Biochemist: The target is an aminoacyl-tRNA synthetase from Burkholderiales: MRMNDQEYFRSCIAKERHLAQLLGHQHIEECYESAGTLWDNAQALPQWTRDWGACGSLMTRFGITVVYGKESGQPETSFATMGSTVVHFADHPNRDRAVMFGIVREVVFLLEHGKAAKAAPETSSGLS

The starting antibody Fv is: VH: EVQLVQSGAEVKKPGSSVKVSCKASGGSLRNDVFSWVRQAPGQGLEWMGVIFVKYGITDYAQKFQGRVTITADESTSTAYMELSSLRSEDTAVYYCARYGLGPGGKLFSYWGQGTLVTVSS VL: NFMLTQPHSVSESPGKTVTISCTRSSGNIGSSSVQWYQQRPGSAPTTVIYRSKYRPSGVPDRFSGSIDSSSNSASLTISGLKTEDEADYYCQSEELLVLVRVFGGGTKLTVL

Structural biologist: All the structures and binding effects here come from computation rather than measurement.

Biochemist: Numbering each chain sequentially, what does VL serine 31 to aspartate do?

Structural biologist: Ser31, in CDR-L1, has no consistent contact with the target. The candidate ranks higher and becomes the parent sequence. Asp31 makes a backbone-to-backbone hydrogen bond with target Glu30, and VL Val98 now meets target Arg10. Since that bond needs no particular side chain, the benefit may come from how the loop sits.

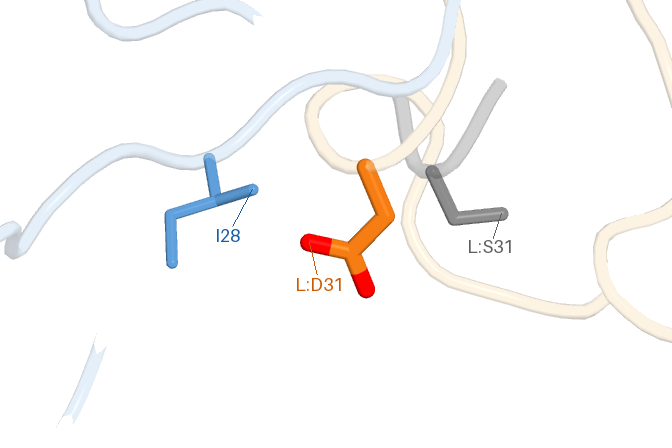
VL serine 31 to aspartate near target Ile28, with the old side chain gray, the new one orange and target residues blue. Each close-up shows one of several predicted models, with close polar atoms joined by dashes; the text follows the consensus of the predictions, so the two can differ.

Biochemist: What about VL arginine 101 to asparagine?

Structural biologist: Arg101, in CDR-L3, forms a salt bridge with target Glu33. The substitution is predicted to be very damaging, and it is dropped. There is no reliable model of the complex, but asparagine is plausibly too short to reach this part of the target.

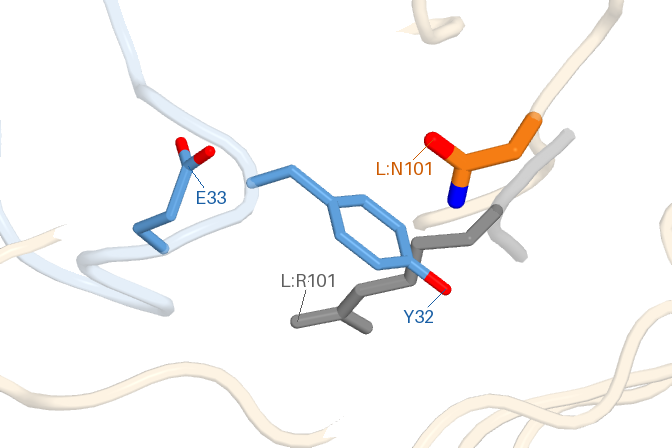
VL arginine 101 to asparagine, with target Tyr32 and Glu33.

Biochemist: And VH tyrosine 99 to histidine?

Structural biologist: This CDR-H3 tyrosine rests against target Glu33. The change is predicted to be harmless but brings no gain, so tyrosine stays. Histidine meets the same glutamate, suggesting that another polar ring can do the job.

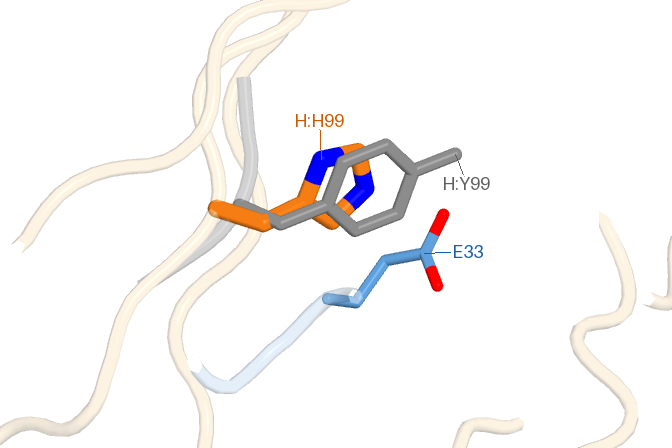
VH tyrosine 99 to histidine, beside target Glu33.

Biochemist: How does VL serine 32 to phenylalanine fare?

Structural biologist: Ser32, in CDR-L1, only grazes target Glu29 and Glu30. The candidate ranks about level with the parent sequence, which is retained. The new ring finds no lasting partner. Neighboring VL Ser33 gains a hydrogen bond to target Glu29 but loses its backbone pairing with Glu30 and its contact with Cys31, changes that may offset each other.

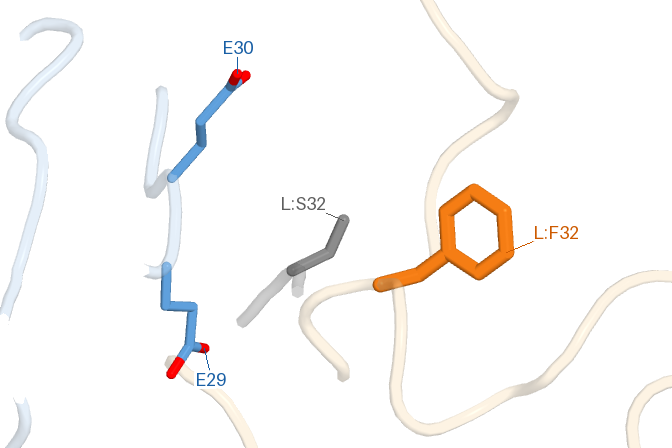
VL serine 32 to phenylalanine, with target Glu29 and Glu30.

Biochemist: What happens with VL glutamate 94 to glycine?

Structural biologist: Glu94, in CDR-L3, lies against target Tyr32 and hydrogen-bonds to its backbone, while sitting close to target Glu30 and Glu33. Predicted affinity rises, and glycine is carried forward. It makes no regular target contact, but VL Gln35 gains a hydrogen bond to target Glu33. Removing a negative charge from this acidic neighborhood probably outweighs the lost contacts.

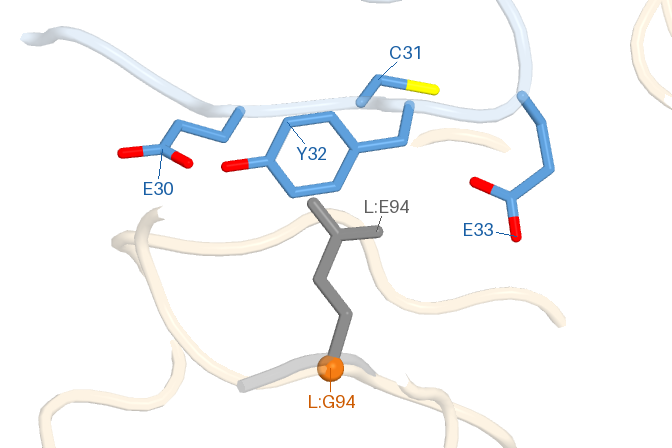
VL glutamate 94 to glycine, with target Glu30, Cys31, Tyr32 and Glu33.

Biochemist: And VH isoleucine 57 to asparagine?

Structural biologist: Ile57, in CDR-H2, sits against Asp5, Gln6 and Phe9 on a target helix. The candidate is far inferior by the score and is set aside. Its binding arrangement is uncertain, so I can only infer that a polar amide is a poor replacement for a hydrophobic side chain beside the phenylalanine ring.

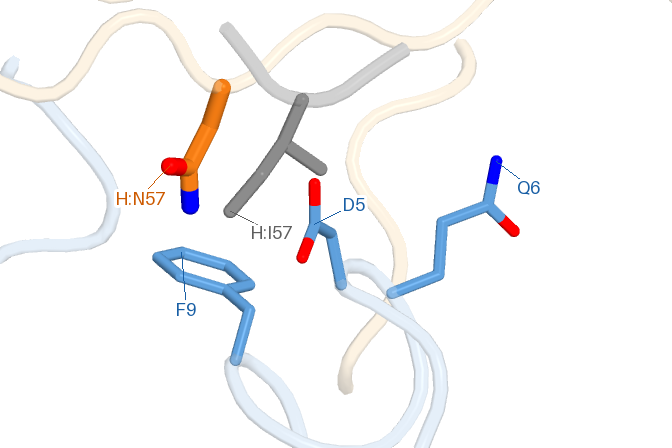
VH isoleucine 57 to asparagine, with target Asp5, Gln6 and Phe9.

Biochemist: What about VL aspartate 31 to isoleucine?

Structural biologist: Asp31 has its backbone bond with target Glu30. Predicted affinity falls, so the parent sequence stands. Ile31 loses steady contact, although VL Ser33 picks up a hydrogen bond to the backbone of target Glu30. A branched hydrophobic residue may suit this loop conformation less well than a small polar one.

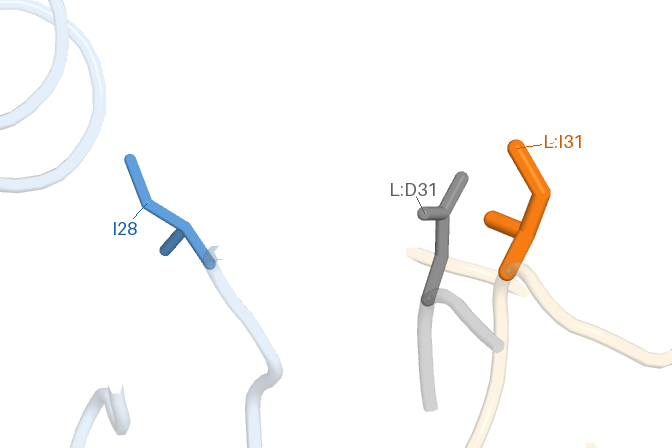
VL aspartate 31 to isoleucine, near target Ile28.

Biochemist: Suppose VH leucine 101 to asparagine comes together with VL leucine 97 to arginine?

Structural biologist: VH Leu101, in CDR-H3, touches target Ser34 and Trp39. VL Leu97, in CDR-L3, contacts Ile13 and Ala14 on the target helix, and its backbone hydrogen-bonds to target Glu30. The pair ranks lower, and neither is kept. Asn101 still meets target Ser34 and bonds to Thr37, but leaves Trp39, while Arg97 has no stable partner. Lost hydrophobic packing is a likely cause, though the cost cannot be assigned to either substitution.

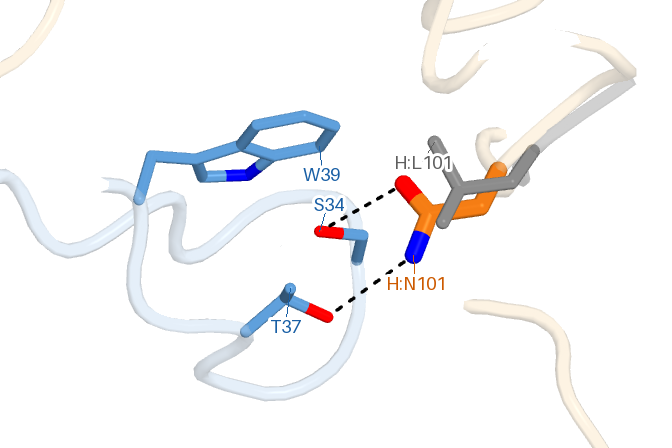
VH leucine 101 to asparagine, with target Ser34, Thr37 and Trp39.

Biochemist: How about VH tyrosine 55 to tryptophan?

Structural biologist: Tyr55, in CDR-H2, leans on target Phe9 and Arg50. Tryptophan is inferior by the score and is not adopted. It keeps both partners and reaches target Tyr8, Cys12 and Arg97, while VL Arg51 loses its packing against target Glu29. The larger ring may shift the fit elsewhere, but the contacts do not clearly explain the result.

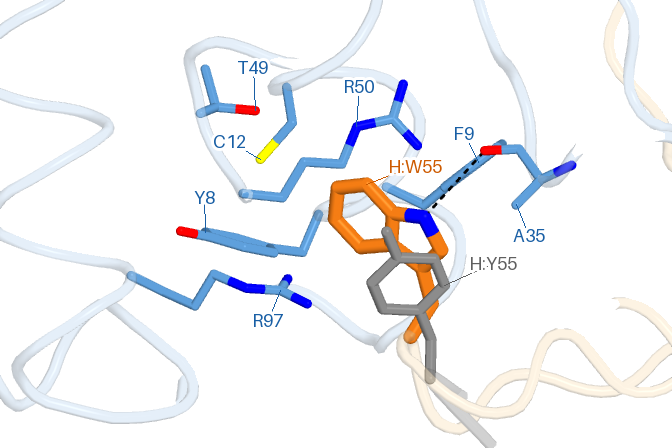
VH tyrosine 55 to tryptophan, among target residues including Tyr8, Phe9, Cys12, Arg50 and Arg97.

Biochemist: What does VH leucine 101 to tyrosine do?

Structural biologist: The leucine again starts against target Ser34 and Trp39. This candidate ranks lower, so leucine remains. Tyrosine touches the same residues, and VL Leu96 gains contact with target Arg17. Nothing in those contacts accounts for the drop; perhaps the site accommodates leucine's shape better than a rigid ring.

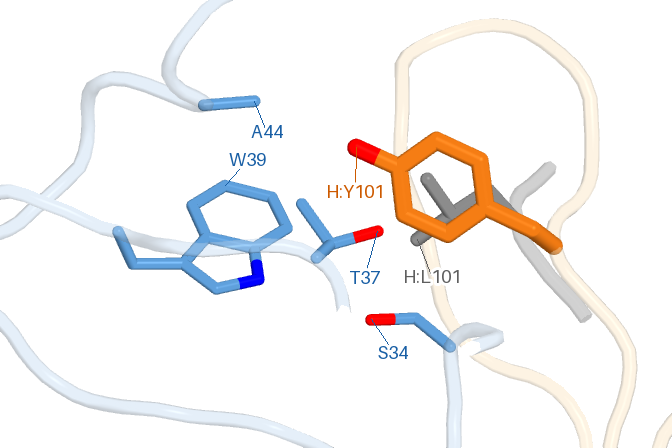
VH leucine 101 to tyrosine, with target Ser34, Thr37, Trp39 and Ala44.

Biochemist: And VL arginine 101 to tryptophan?

Structural biologist: In the current parent sequence, Arg101 lies against target Tyr32 as well as forming its salt bridge with Glu33. The substitution is predicted to be advantageous and is kept. Tryptophan covers both residues without the salt bridge. VH Val33 now touches target Ser34, VH Asp59 hydrogen-bonds to target Tyr32, and VL Ser33 bonds to target Glu29. In exchange, VH Leu107, VL Arg51 and VL Leu99 lose contact with target Ser34, Cys31 and Tyr32, respectively. Taken with the asparagine candidate, this suggests that reach and packing surface matter more here than positive charge.

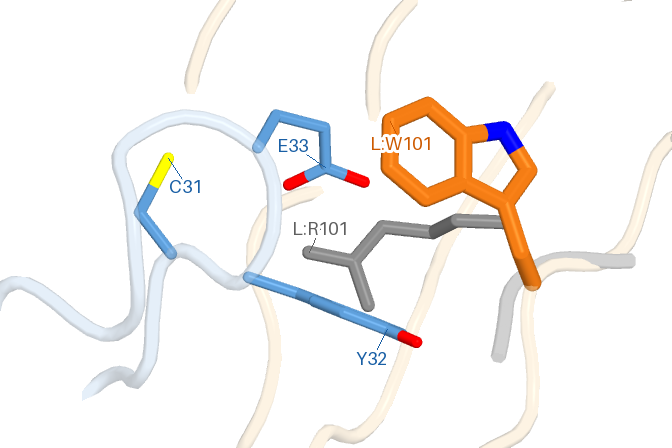
VL arginine 101 to tryptophan, with target Cys31, Tyr32 and Glu33.

Biochemist: What comes of VH tyrosine 99 to phenylalanine?

Structural biologist: Tyr99 still rests on target Glu33. Predicted affinity falls, and tyrosine is retained. Phenylalanine preserves that contact, but others rearrange. VL Gln35 and Leu96 gain packing against target Glu33 and Glu30, respectively, and the VL Leu97 backbone bonds to target Arg10. Meanwhile VH Val33 leaves target Ser34, VH Asp59 loses its bond to target Tyr32, and VL Leu96 leaves target Phe9. Since histidine is tolerated, a polar group on the ring seems useful beside the glutamate.

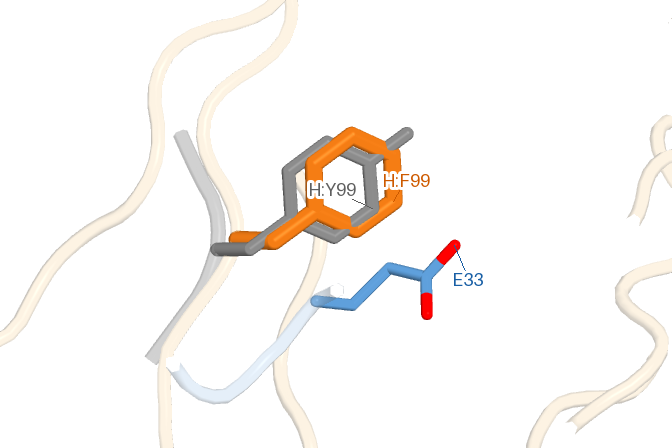
VH tyrosine 99 to phenylalanine, beside target Glu33.

Biochemist: What about VL arginine 51 to tryptophan?

Structural biologist: Arg51, in CDR-L2, lies against target Glu29 and Trp39, forms a salt bridge with that glutamate, and hydrogen-bonds to the backbone of target Asn41. The candidate ranks far lower and is discarded. Its modelled placement is too uncertain to interpret, but tryptophan has no charge and fewer hydrogen-bond donors, so it probably cannot sustain that network.

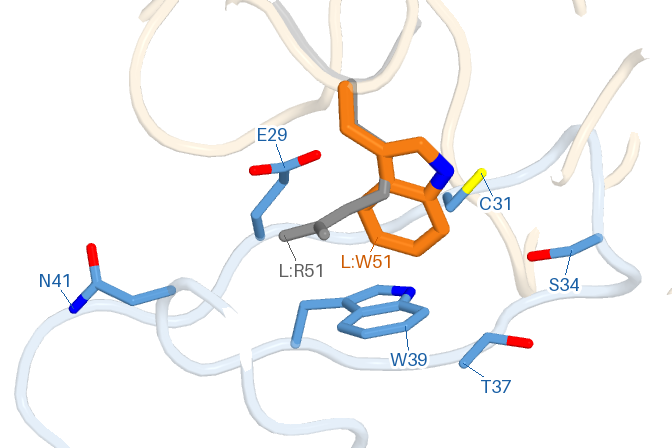
VL arginine 51 to tryptophan, overlaid on the parent sequence's pose, with target residues including Glu29, Trp39 and Asn41.

Biochemist: And VL leucine 96 to aspartate?

Structural biologist: Leu96, in CDR-L3, nestles among target Phe9, Arg10, Ile13 and Tyr32, with its backbone bonded to target Glu30. The change is predicted to be severely damaging, so leucine stays. Asp96 merely brushes target Glu30 and Tyr32. VL Gln35, Arg51 and Glu95 gain contacts with target Glu33, Cys31 and Tyr32, respectively, while VH Val33 loses target Ser34 and VH Asp59 loses target Tyr32. A carboxylate is probably costly to bury in this largely hydrophobic pocket, especially near target glutamates.

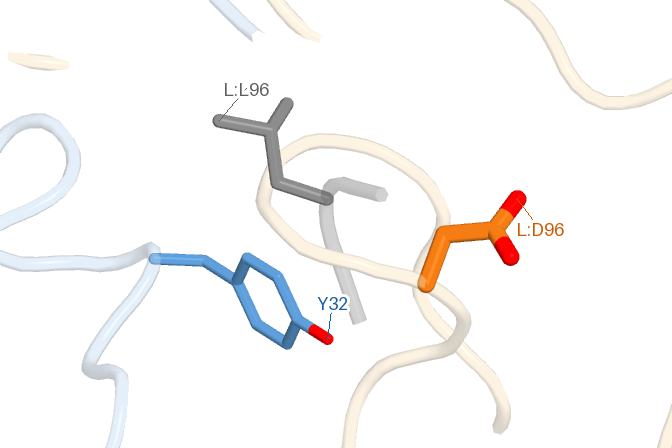
VL leucine 96 to aspartate near target Tyr32, with the old binder overlaid on the new pose.

Biochemist: How does VL glycine 30 to alanine compare?

Structural biologist: Gly30, in CDR-L1, makes only glancing contact with target Ile28 and Glu29. Alanine is predicted to be tolerated, with no real change in rank, and the parent sequence stands. It touches those residues just as lightly, which may be why the methyl matters little. VL Ser33 loses a bond to the target Glu30 backbone and VL Arg51 loses packing against target Glu29, without evident cost.

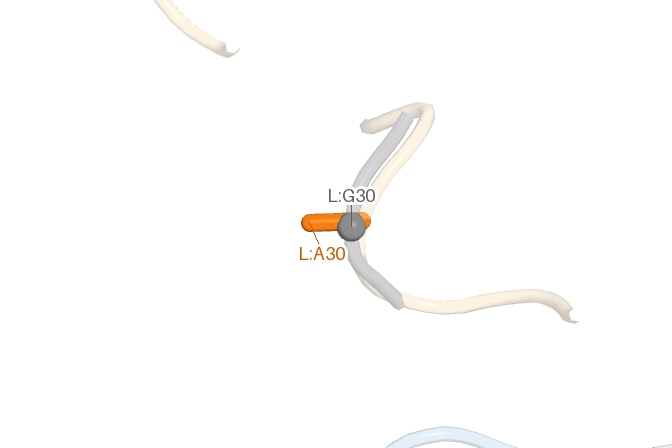
VL glycine 30 to alanine, with no target residue close enough to be drawn.

Biochemist: What about VL aspartate 31 to serine together with VL valine 98 to arginine?

Structural biologist: Asp31 pairs its backbone with that of target Glu30, while Val98, in CDR-L3, now has no persistent target contact. The candidate is superior by the score, and both substitutions are kept. Ser31 preserves the backbone bond, so aspartate is not required for it here. Arg98 finds no steady partner, and VH Tyr55 gains contact with target Ala35. A more positive binder may suit the acidic patch, but the contacts leave the gain unexplained, and neither substitution can be credited alone.

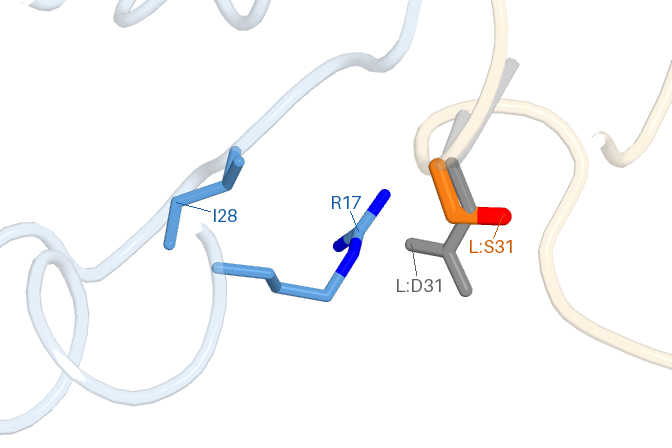
VL aspartate 31 to serine, with target Arg17 and Ile28.

Biochemist: Which candidate is best overall?

Structural biologist: That one, which ranks far higher than the start. Its net changes are all in VL: glutamate 94 to glycine, valine 98 to arginine and arginine 101 to tryptophan. Its sequence is: VH: EVQLVQSGAEVKKPGSSVKVSCKASGGSLRNDVFSWVRQAPGQGLEWMGVIFVKYGITDYAQKFQGRVTITADESTSTAYMELSSLRSEDTAVYYCARYGLGPGGKLFSYWGQGTLVTVSS VL: NFMLTQPHSVSESPGKTVTISCTRSSGNIGSSSVQWYQQRPGSAPTTVIYRSKYRPSGVPDRFSGSIDSSSNSASLTISGLKTEDEADYYCQSGELLRLVWVFGGGTKLTVL

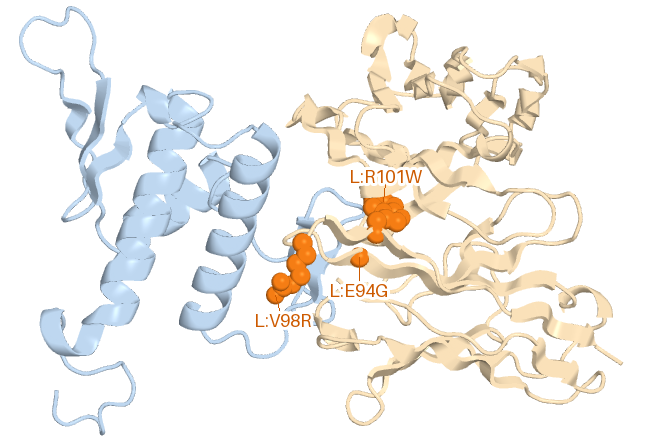
The whole final complex, with the target pale blue, the binder pale orange and side chains that differ from the start as orange spheres.

Biochemist: So what does this target want from a binder?

Structural biologist: The predictions favor hydrophobic side chains against the target helix around Phe9, especially VL Leu96 and VH Ile57, alongside the rings of VH Phe52 and Tyr55. Over target Tyr32 and Glu33 they favor a large residue at VL 101, with tryptophan the best tried, and beside that glutamate a polar ring at VH 99. Leucine is preferred at VH 101, next to target Ser34.

The target's acidic stretch from Glu29 to Glu33 is held in the models by the VL Arg51 salt bridge and by hydrogen bonds from VL Ser31, Ser33, Gln35 and Gln92. A small polar residue suits VL 31, and glycine suits VL 94. The predictions argue against acidic residues at VL 94 or 96, a polar replacement at VH 57, and losing the arginine at VL 51. They also discourage extra bulk at VH 55 or VH 101, even when it touches more of the target.